# Mutations at a nanobody interface with a RelE/ParE family toxin

A surface made largely of nonpolar side chains offers few charges or hydrogen bonds to orient a partner, so a binder must recognize it mainly by shape. This was the problem posed by a mostly helical site on a type II toxin-antitoxin system RelE/ParE family toxin from Duganella. All structures and binding effects described here were predicted by a model, and none was measured.

Target sequence: MTWHPDALADVARLHQFLSQSSPAAARRGAAAIIKAANKIIRTPHLGTPCAEFREWPAKFGKRAYVLRYFILDNGDVLITRVWHSREQKPI

Starting nanobody: QVQLVESGGALVQPGGSLRLSCAASGFPLLLADIRWYRQAPGKEREWVAGMRPLSDSGSYEDSVKGRFTISRDDARNTVYLQMNSLKPEDTAVYYCNVRYRGNYWGQGTQVTVSS

Predicted starting complex, target first:
């Protein structure tokens, strides 16, 4: 599993934003990202198809992040974007 | 692929300061267990400092407490080791180590403290 630079920036943005108001919720959201990424590696085809990519929710309490990924030709996973479920989806 | 690139090692006088950097690509350092190690000539590699996943605080080996500070810049996906009040016994190759679904090492950066 590899993370695109855009996904690295997304994770940093999301964590920083939530940490300002709720450090505990920010830690839970980051832990949910880890847990979702581990599930994606084990069963990458179970993510919801969306055009040429797949999406997987990372739920934490009443909130969720969404991971966008591709399954590469060699079967490896590329995480391309991460956003809050109530945000506008990135392009 | 996961890559770690250390930089910042130099020759400095006793009492001087250095800042080591470890830039990571391919995974978010925020989600990783991050450590600095060092190896002096003729000695075993020893742990210096660490930062647990999702933490903003570091832990330190006793001999460097109060002199060294580990930090993480999430926007740059980079971890730092600020080294102050350097002593000749701090002379070593310093290594960045990251544990995230695997165990990754940088190439090392030489720090030499000599008058």
């Amino acid at each position: 599993m590899t993370w695109h630079p855009d996904a690295l920036a997304d994770v940093a943005r999301l964590h920083q934003f939530l940490s300002q108001s709720s450090p505990a919720a920010a830690r839970r959201g980051a832990a949910a990202i880890i847990k979702a990424a581990n599930k994606i590696i084990r069963t990458p085809h179970l993510g919801t198809p969306c055009a040429e990519f797949r999406e997987w929710p990372a739920k934490f309490g009443k909130r969720a992040y969404v991971l966008r990924y591709f399954i590469l030709d060699n079967g490896d996973v590329l995480i391309t974007r991460v956003w809050h479920s109530r945000e506008q989806k990135p392009i | 692929q996961v890559q770690l690139v250390e930089s910042g090692g130099a020759l400095v006088q006793p009492g001087g300061s250095l800042r080591l950097s470890c830039a990571a690509s391919g995974f978010p350092l925020l989600l990783a267990d991050i450590r600095w190690y060092r190896q002096a000539p003729g000695k075993e590699r020893e742990w210096v400092a660490g930062m647990r996943p999702l933490s903003d605080s570091g832990s330190y080996e006793d001999s460097v407490k109060g002199r060294f500070t580990i930090s993480r810049d999430d926007a740059r996906n980079t971890v730092y080791l600020q080294m102050n009040s350097l002593k000749p016994e701090d002379t070593a190759v310093y290594y960045c180590n990251v544990r995230y679904r695997g165990n990754y090492w940088g190439q090392g950066t030489q720090v030499t403290v000599s008058s």

Residues are numbered sequentially along each chain, without an antibody numbering scheme. All mutations were in the nanobody, and each candidate was compared with the parent, the best design up to that point.

## CDR1 and the adjoining CDR3

The first candidate carried L30M, at a CDR1 leucine that rested against target H15. The mutation was computed to be unfavorable. Methionine kept H15 and reached target V11, but nanobody framework residue D74 lost its contact with target A12. A flexible, unbranched chain may have fitted less snugly than leucine, despite its longer reach.

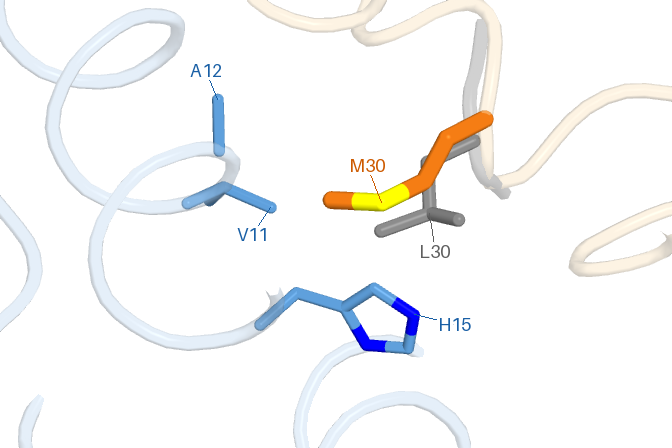
L30M beside target V11, A12 and H15, with the old side chain in gray, the new one in orange and target residues in blue. The close-ups each come from a single predicted structure, whose polar contacts are dashed; only those that persist from model to model count as bonds in the text.

A32G+Y100G removed two side chains. A32 in CDR1 had no persistent contact with the target, and Y100 in CDR3 only grazed target M1, W3 and A37. This candidate was superior by the score and became the parent. Neither glycine made a lasting contact, and nanobody R101 lost its hydrogen bond to target N38, so the contacts did not explain the gain. The loops may have settled more easily, but neither mutation could be credited alone.

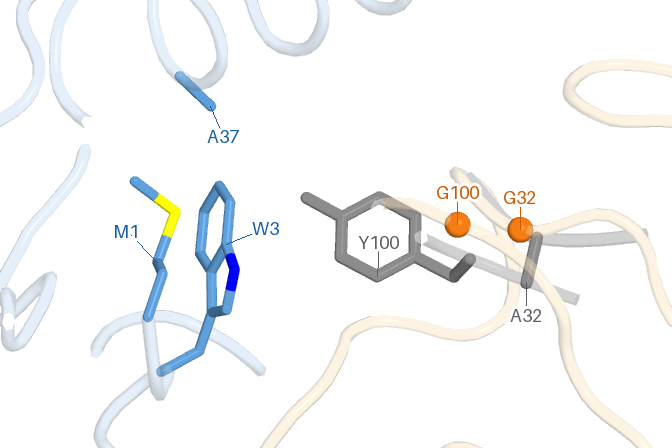
A32G+Y100G, shown with target M1, W3 and A37.

G26F+L30Y placed two aromatic rings in CDR1, where G26 had formed a backbone-to-backbone hydrogen bond with target W3 and L30 had met target H15. The pair was predicted to diminish binding sharply. F26 kept the hydrogen bond and lay against target T2 and P5, while Y30 contacted target H15 and A30. One or both rings may have been too bulky, although the added contacts gave no direct sign of this.

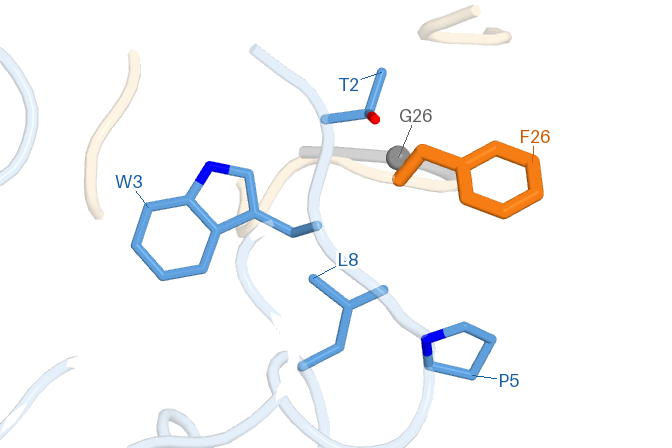
G26F near target T2, W3, P5 and L8.

## CDR1 along target W3, L8 and H15

F27P replaced a phenylalanine that lay at the fringe of target W3 and L8. It was computed to be strongly unfavorable. The nanobody adopted a different pose, in which P27 had no stable target contact. Since F27 had touched the target so lightly, its ring may have served mainly to support CDR1, a role that proline, with its restricted backbone, would fill poorly.

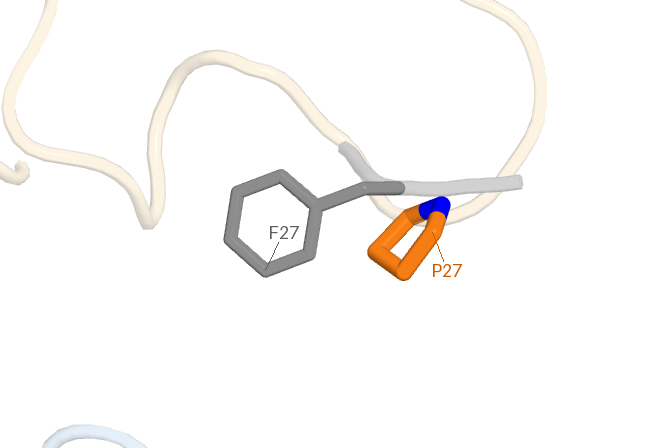
F27P, with the old binder laid onto the new pose and no target residue close enough to draw.

F27H put a smaller, more polar ring at the same position beside target W3 and L8. This mutation was expected to hurt. Histidine brushed the same two residues, so the contacts offered no explanation, though a less hydrophobic ring might have braced the loop less well.

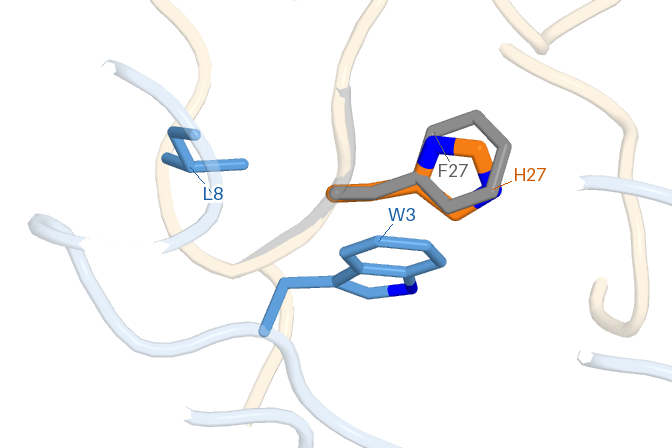
F27H next to target W3 and L8.

L30A trimmed the leucine on target H15 to a methyl group. The candidate was far inferior by the score, and the model could not place it on the target with confidence. Leucine probably supplied nonpolar cover for the histidine ring that alanine was too short to provide.

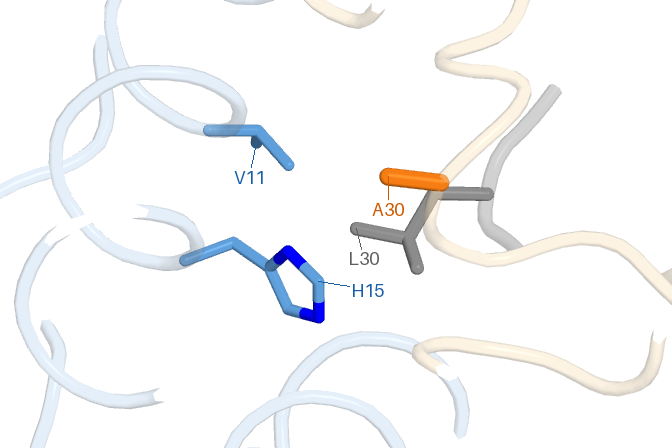
L30A, shown with target V11 and H15.

F27L+R101L changed both the ring bordering target W3 and L8 and the CDR3 arginine that leaned on target I41. Together the mutations were predicted to diminish binding. The pose shifted, with L101 now on target W3 and L8 and L27 in marginal contact with target L8 and A12. Nanobody P28 slid from W3 and L8 to target V11, A12 and H15, and nanobody G26 lost its hydrogen bond. The new leucine in CDR3 may have competed with P28 for the same patch, but weaker loop support from L27 was also possible.

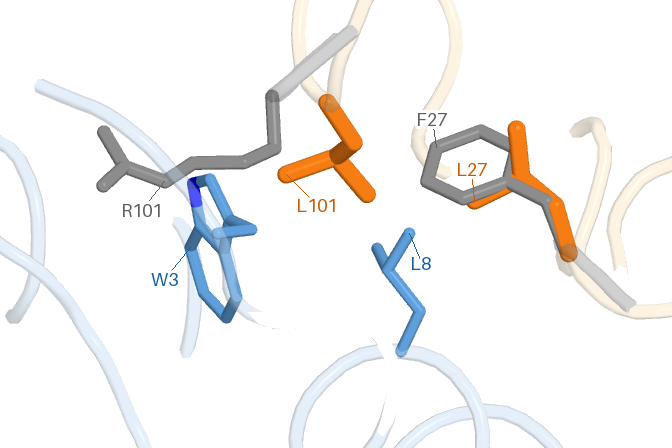
F27L+R101L near target W3 and L8, with the old binder laid onto the new pose.

P28S altered the CDR1 proline that sat on target W3 and L8 in the parent. It was expected to hurt considerably. The nanobody docked differently, and serine found no consistent contact. Proline offers both a nonpolar ring and a stiff backbone, and a small, polar serine presumably gave up both advantages.

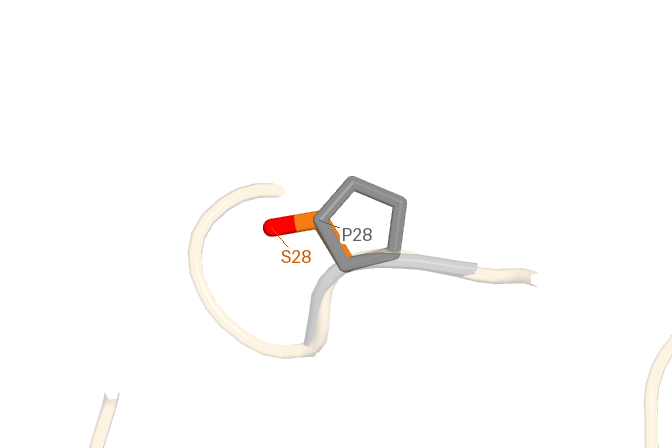
P28S, with the old binder laid onto the new pose and no target residue near enough to be shown.

## The patch around target W3, A30 and I34

L31F enlarged the CDR1 leucine that contacted target W3, A30 and I34. The mutation was predicted to boost binding greatly, and this candidate became the parent. Phenylalanine retained those partners and added target V11 and I33. Its broad, rigid ring apparently filled a hydrophobic pocket that leucine had only partly occupied, bridging the N-terminal region of the target and the helix bearing I33 and I34.

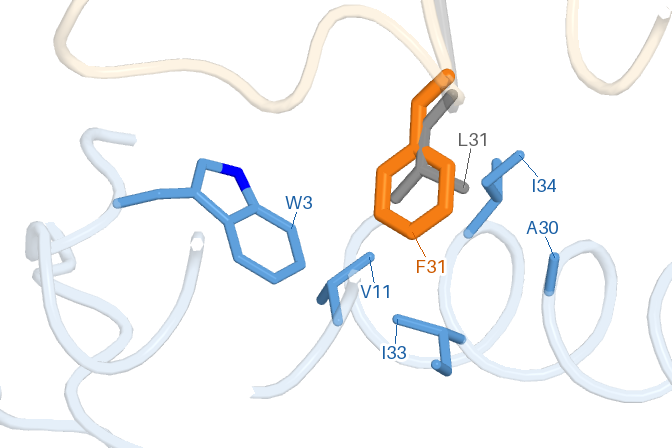
L31F among target W3, V11, A30, I33 and I34.

F31V substituted a short, branched side chain for the ring lying among target W3, V11, A30, I33 and I34. By the score, the result was greatly inferior. Valine reached only I34, and nanobody D74 parted from target A12. Hydrophobicity without sufficient reach seemed to leave most of the pocket empty.

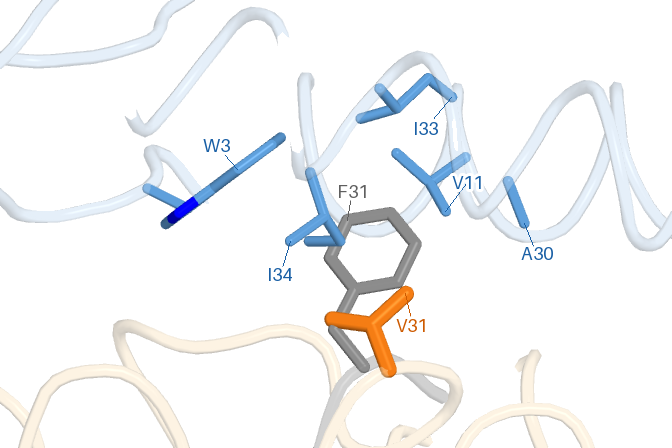
F31V, shown with target W3, V11, A30, I33 and I34.

F31M put a long, flexible side chain in place of the same pocket ring. It was computed to be unfavorable, though less so than valine. Methionine still contacted target W3, V11, I33 and I34 but missed target A30. It probably had the length for the pocket without the breadth and rigidity of phenylalanine.

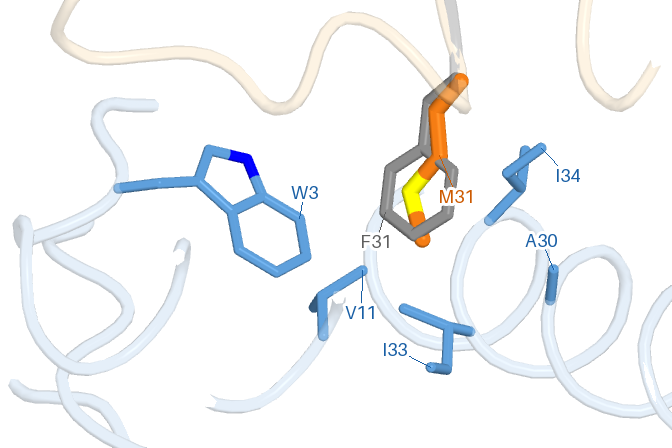
F31M beside target W3, V11, A30, I33 and I34.

## Contacts bordering the pocket

G26A added a methyl group to the residue whose backbone bonded to target W3. Predicted binding was essentially unchanged, and the parent was retained. Alanine kept that bond and touched target T2, while nanobody Q1 lost a backbone hydrogen bond to T2. The small gain and loss may have canceled.

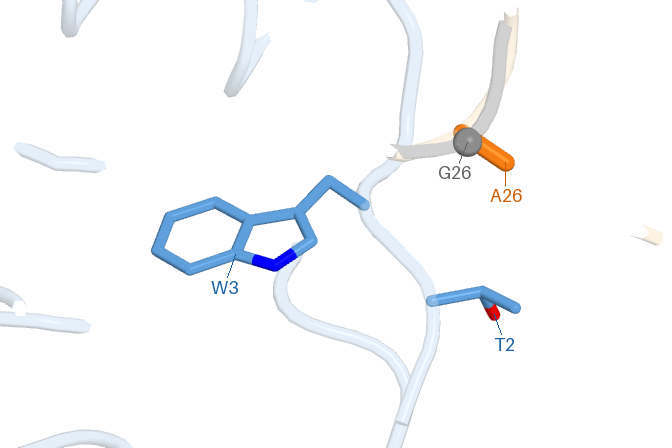
G26A next to target T2 and W3.

L30Q exchanged the leucine on target H15 for a polar residue of similar size. A large reduction in binding was predicted, and no reliable pose emerged. Taken with the methionine and alanine candidates, this suggested that the position needed nonpolar bulk and favored the branched shape of leucine.

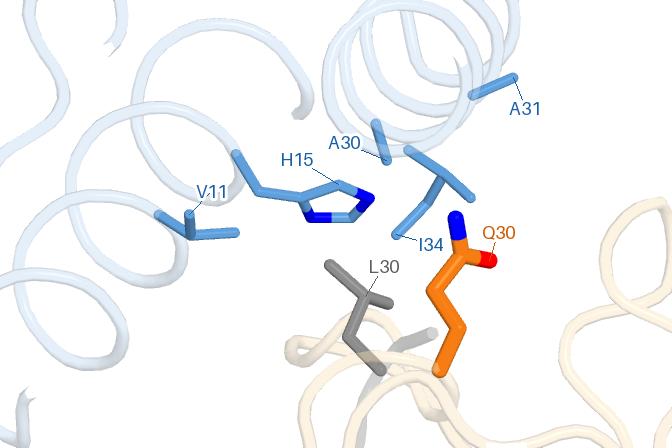
L30Q, shown with target V11, H15, A30, A31 and I34.

L54Q made the same exchange in CDR2, where the leucine of the parent covered target A30, A31 and I34. This mutation was computed to be highly unfavorable, and the position of the nanobody became uncertain. Those target side chains have no hydrogen-bonding groups, so an amide buried against them would probably lose its water without compensation.

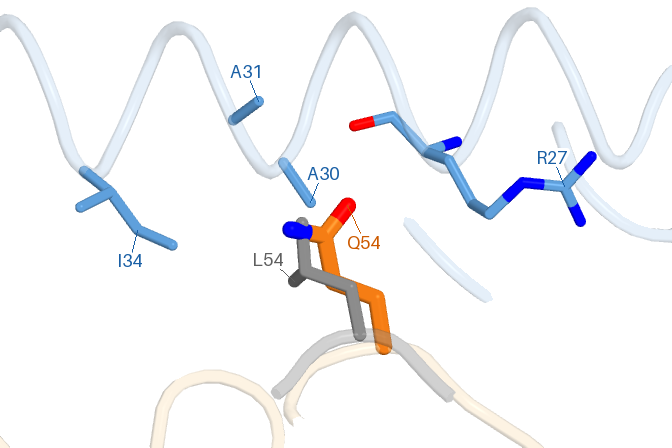
L54Q near target R27, A30, A31 and I34, with the variant laid onto the earlier design's pose.

## The CDR1 core and CDR2

L30R+F31Y introduced a charge at the contact with target H15 and a hydroxyl on the ring in the hydrophobic pocket. The combination was expected to hurt severely. The nanobody moved to another surface, where R30 formed a salt bridge with target D6 but lay near the like charge of target R81. Y31 hydrogen-bonded to D6 and contacted target H4, F53, L78 and T80. The original site probably could not accommodate the added polarity or bulk, although the two mutations were not separated.

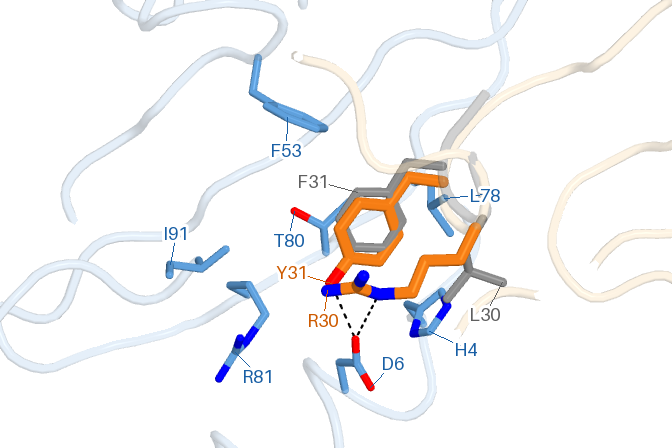
L30R+F31Y near target H4, D6, F53, L78, T80 and R81, with the old binder laid onto the new pose.

F31L+R52K returned the pocket residue to leucine and changed a CDR2 arginine that had no sustained target contact. This candidate proved much inferior by the score. L31 met target W3, A30 and I34 but not V11 or I33, K52 remained unengaged, and nanobody D74 lost target A12. Reversal of the earlier gain at position 31 was the likeliest cause, though a contribution from R52K could not be excluded.

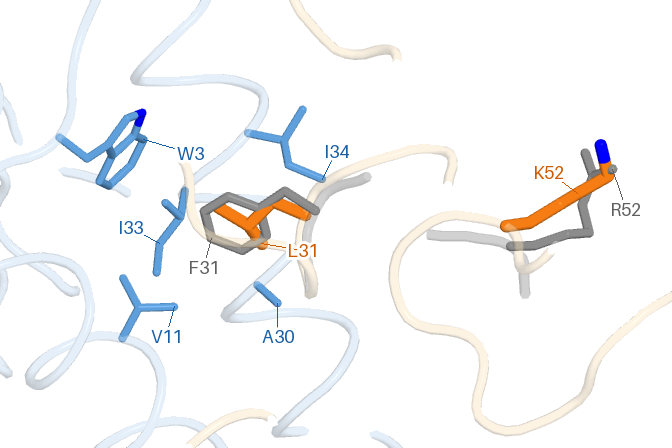
F31L+R52K, shown with target W3, V11, A30, I33 and I34.

L54I+R101E swapped the leucine on target A30, A31 and I34 for its isomer and reversed the charge of the residue on target I41. The computed effect was about neutral, so the parent stayed. I54 held the same contacts and added target R27, while E101 touched target M1 as well as I41. Unless opposing effects canceled, position 54 accepted either branched side chain and position 101 depended little on the sign of its charge.

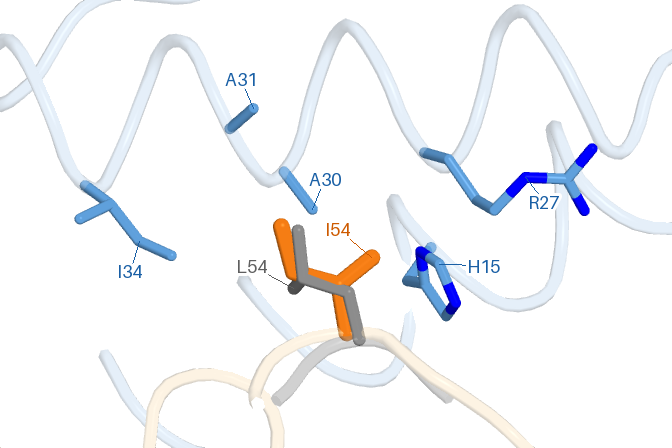
L54I beside target H15, R27, A30, A31 and I34.

F31E placed a carboxylate where the ring had met target W3, V11, A30, I33 and I34. It was predicted to diminish binding drastically, and the model settled on no dependable pose. The pocket had no positive group to offset the likely cost of burying a negative charge.

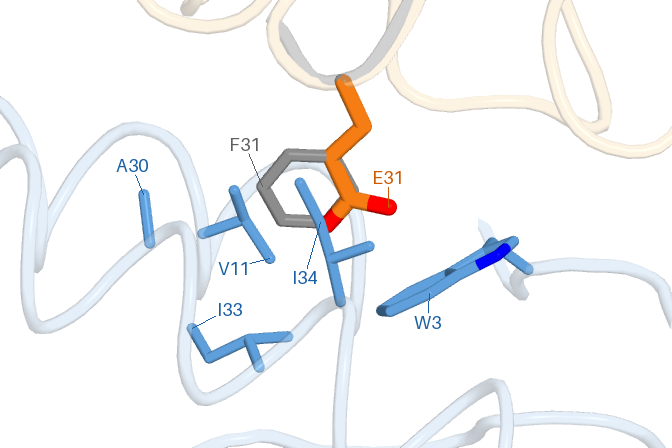
F31E near target W3, V11, A30, I33 and I34, with the variant laid onto the earlier design's pose.

L54A shortened the CDR2 side chain that spanned target A30, A31 and I34. The mutation was expected to hurt. Alanine only skimmed target R27 and A30, leaving A31 and I34 without this contact. The penalty was smaller than for glutamine, which suggested that incomplete cover cost less here than a polar group.

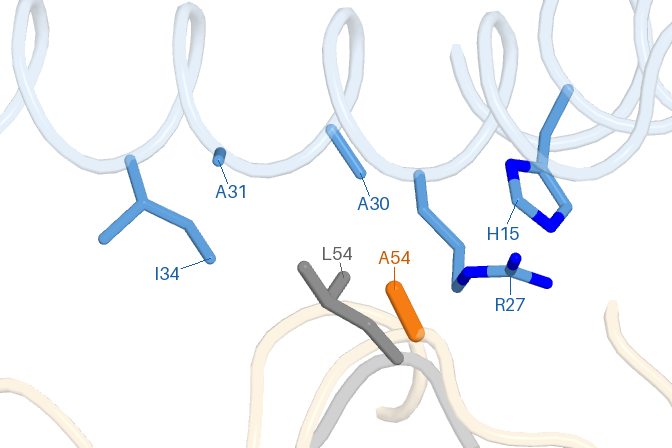
L54A, shown with target H15, R27, A30, A31 and I34.

## The resulting interface

The best design carried L31F+A32G+Y100G. It was far superior to the starting nanobody by the score, and its interface was predicted with confidence.

Final nanobody: QVQLVESGGALVQPGGSLRLSCAASGFPLLFGDIRWYRQAPGKEREWVAGMRPLSDSGSYEDSVKGRFTISRDDARNTVYLQMNSLKPEDTAVYYCNVRGRGNYWGQGTQVTVSS

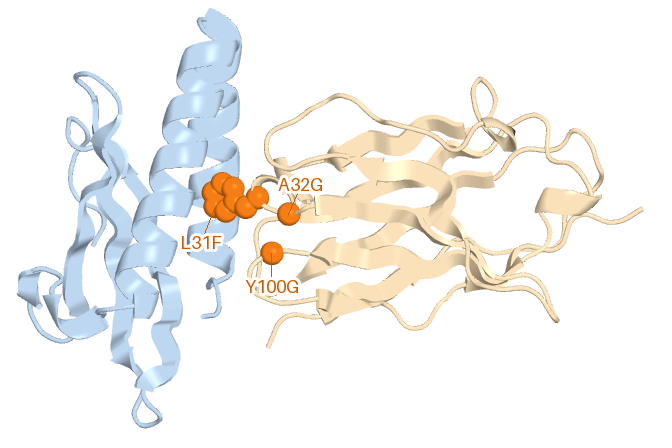
The final complex, with the target in pale blue, the nanobody in pale orange and the side chains that differ from the start as orange spheres.

The predictions favored a closely fitted hydrophobic surface centered on nanobody position 31, where phenylalanine best filled the pocket formed by target W3, V11, A30, I33 and I34. Around it they favored proline at 28 on target W3 and L8, leucine at 30 on target H15, and leucine or possibly isoleucine at 54 on target A30, A31 and I34. Phenylalanine was preferred at 27 despite its slight contact, and glycine or alanine at 26 preserved the backbone bond to target W3. The glycines at 32 and 100 were favored as a pair, while Q1, D74 and R101 made peripheral contacts with target T2, A12 and I41, respectively.

The changes to avoid, according to these predictions, were polar or undersized side chains at positions 28, 30, 31 and 54, a charge in the pocket, and proline at 27. Extra contacts alone were a poor guide, since methionine at 30 and the paired aromatic rings at 26 and 30 reached more of the target yet were computed to be unfavorable.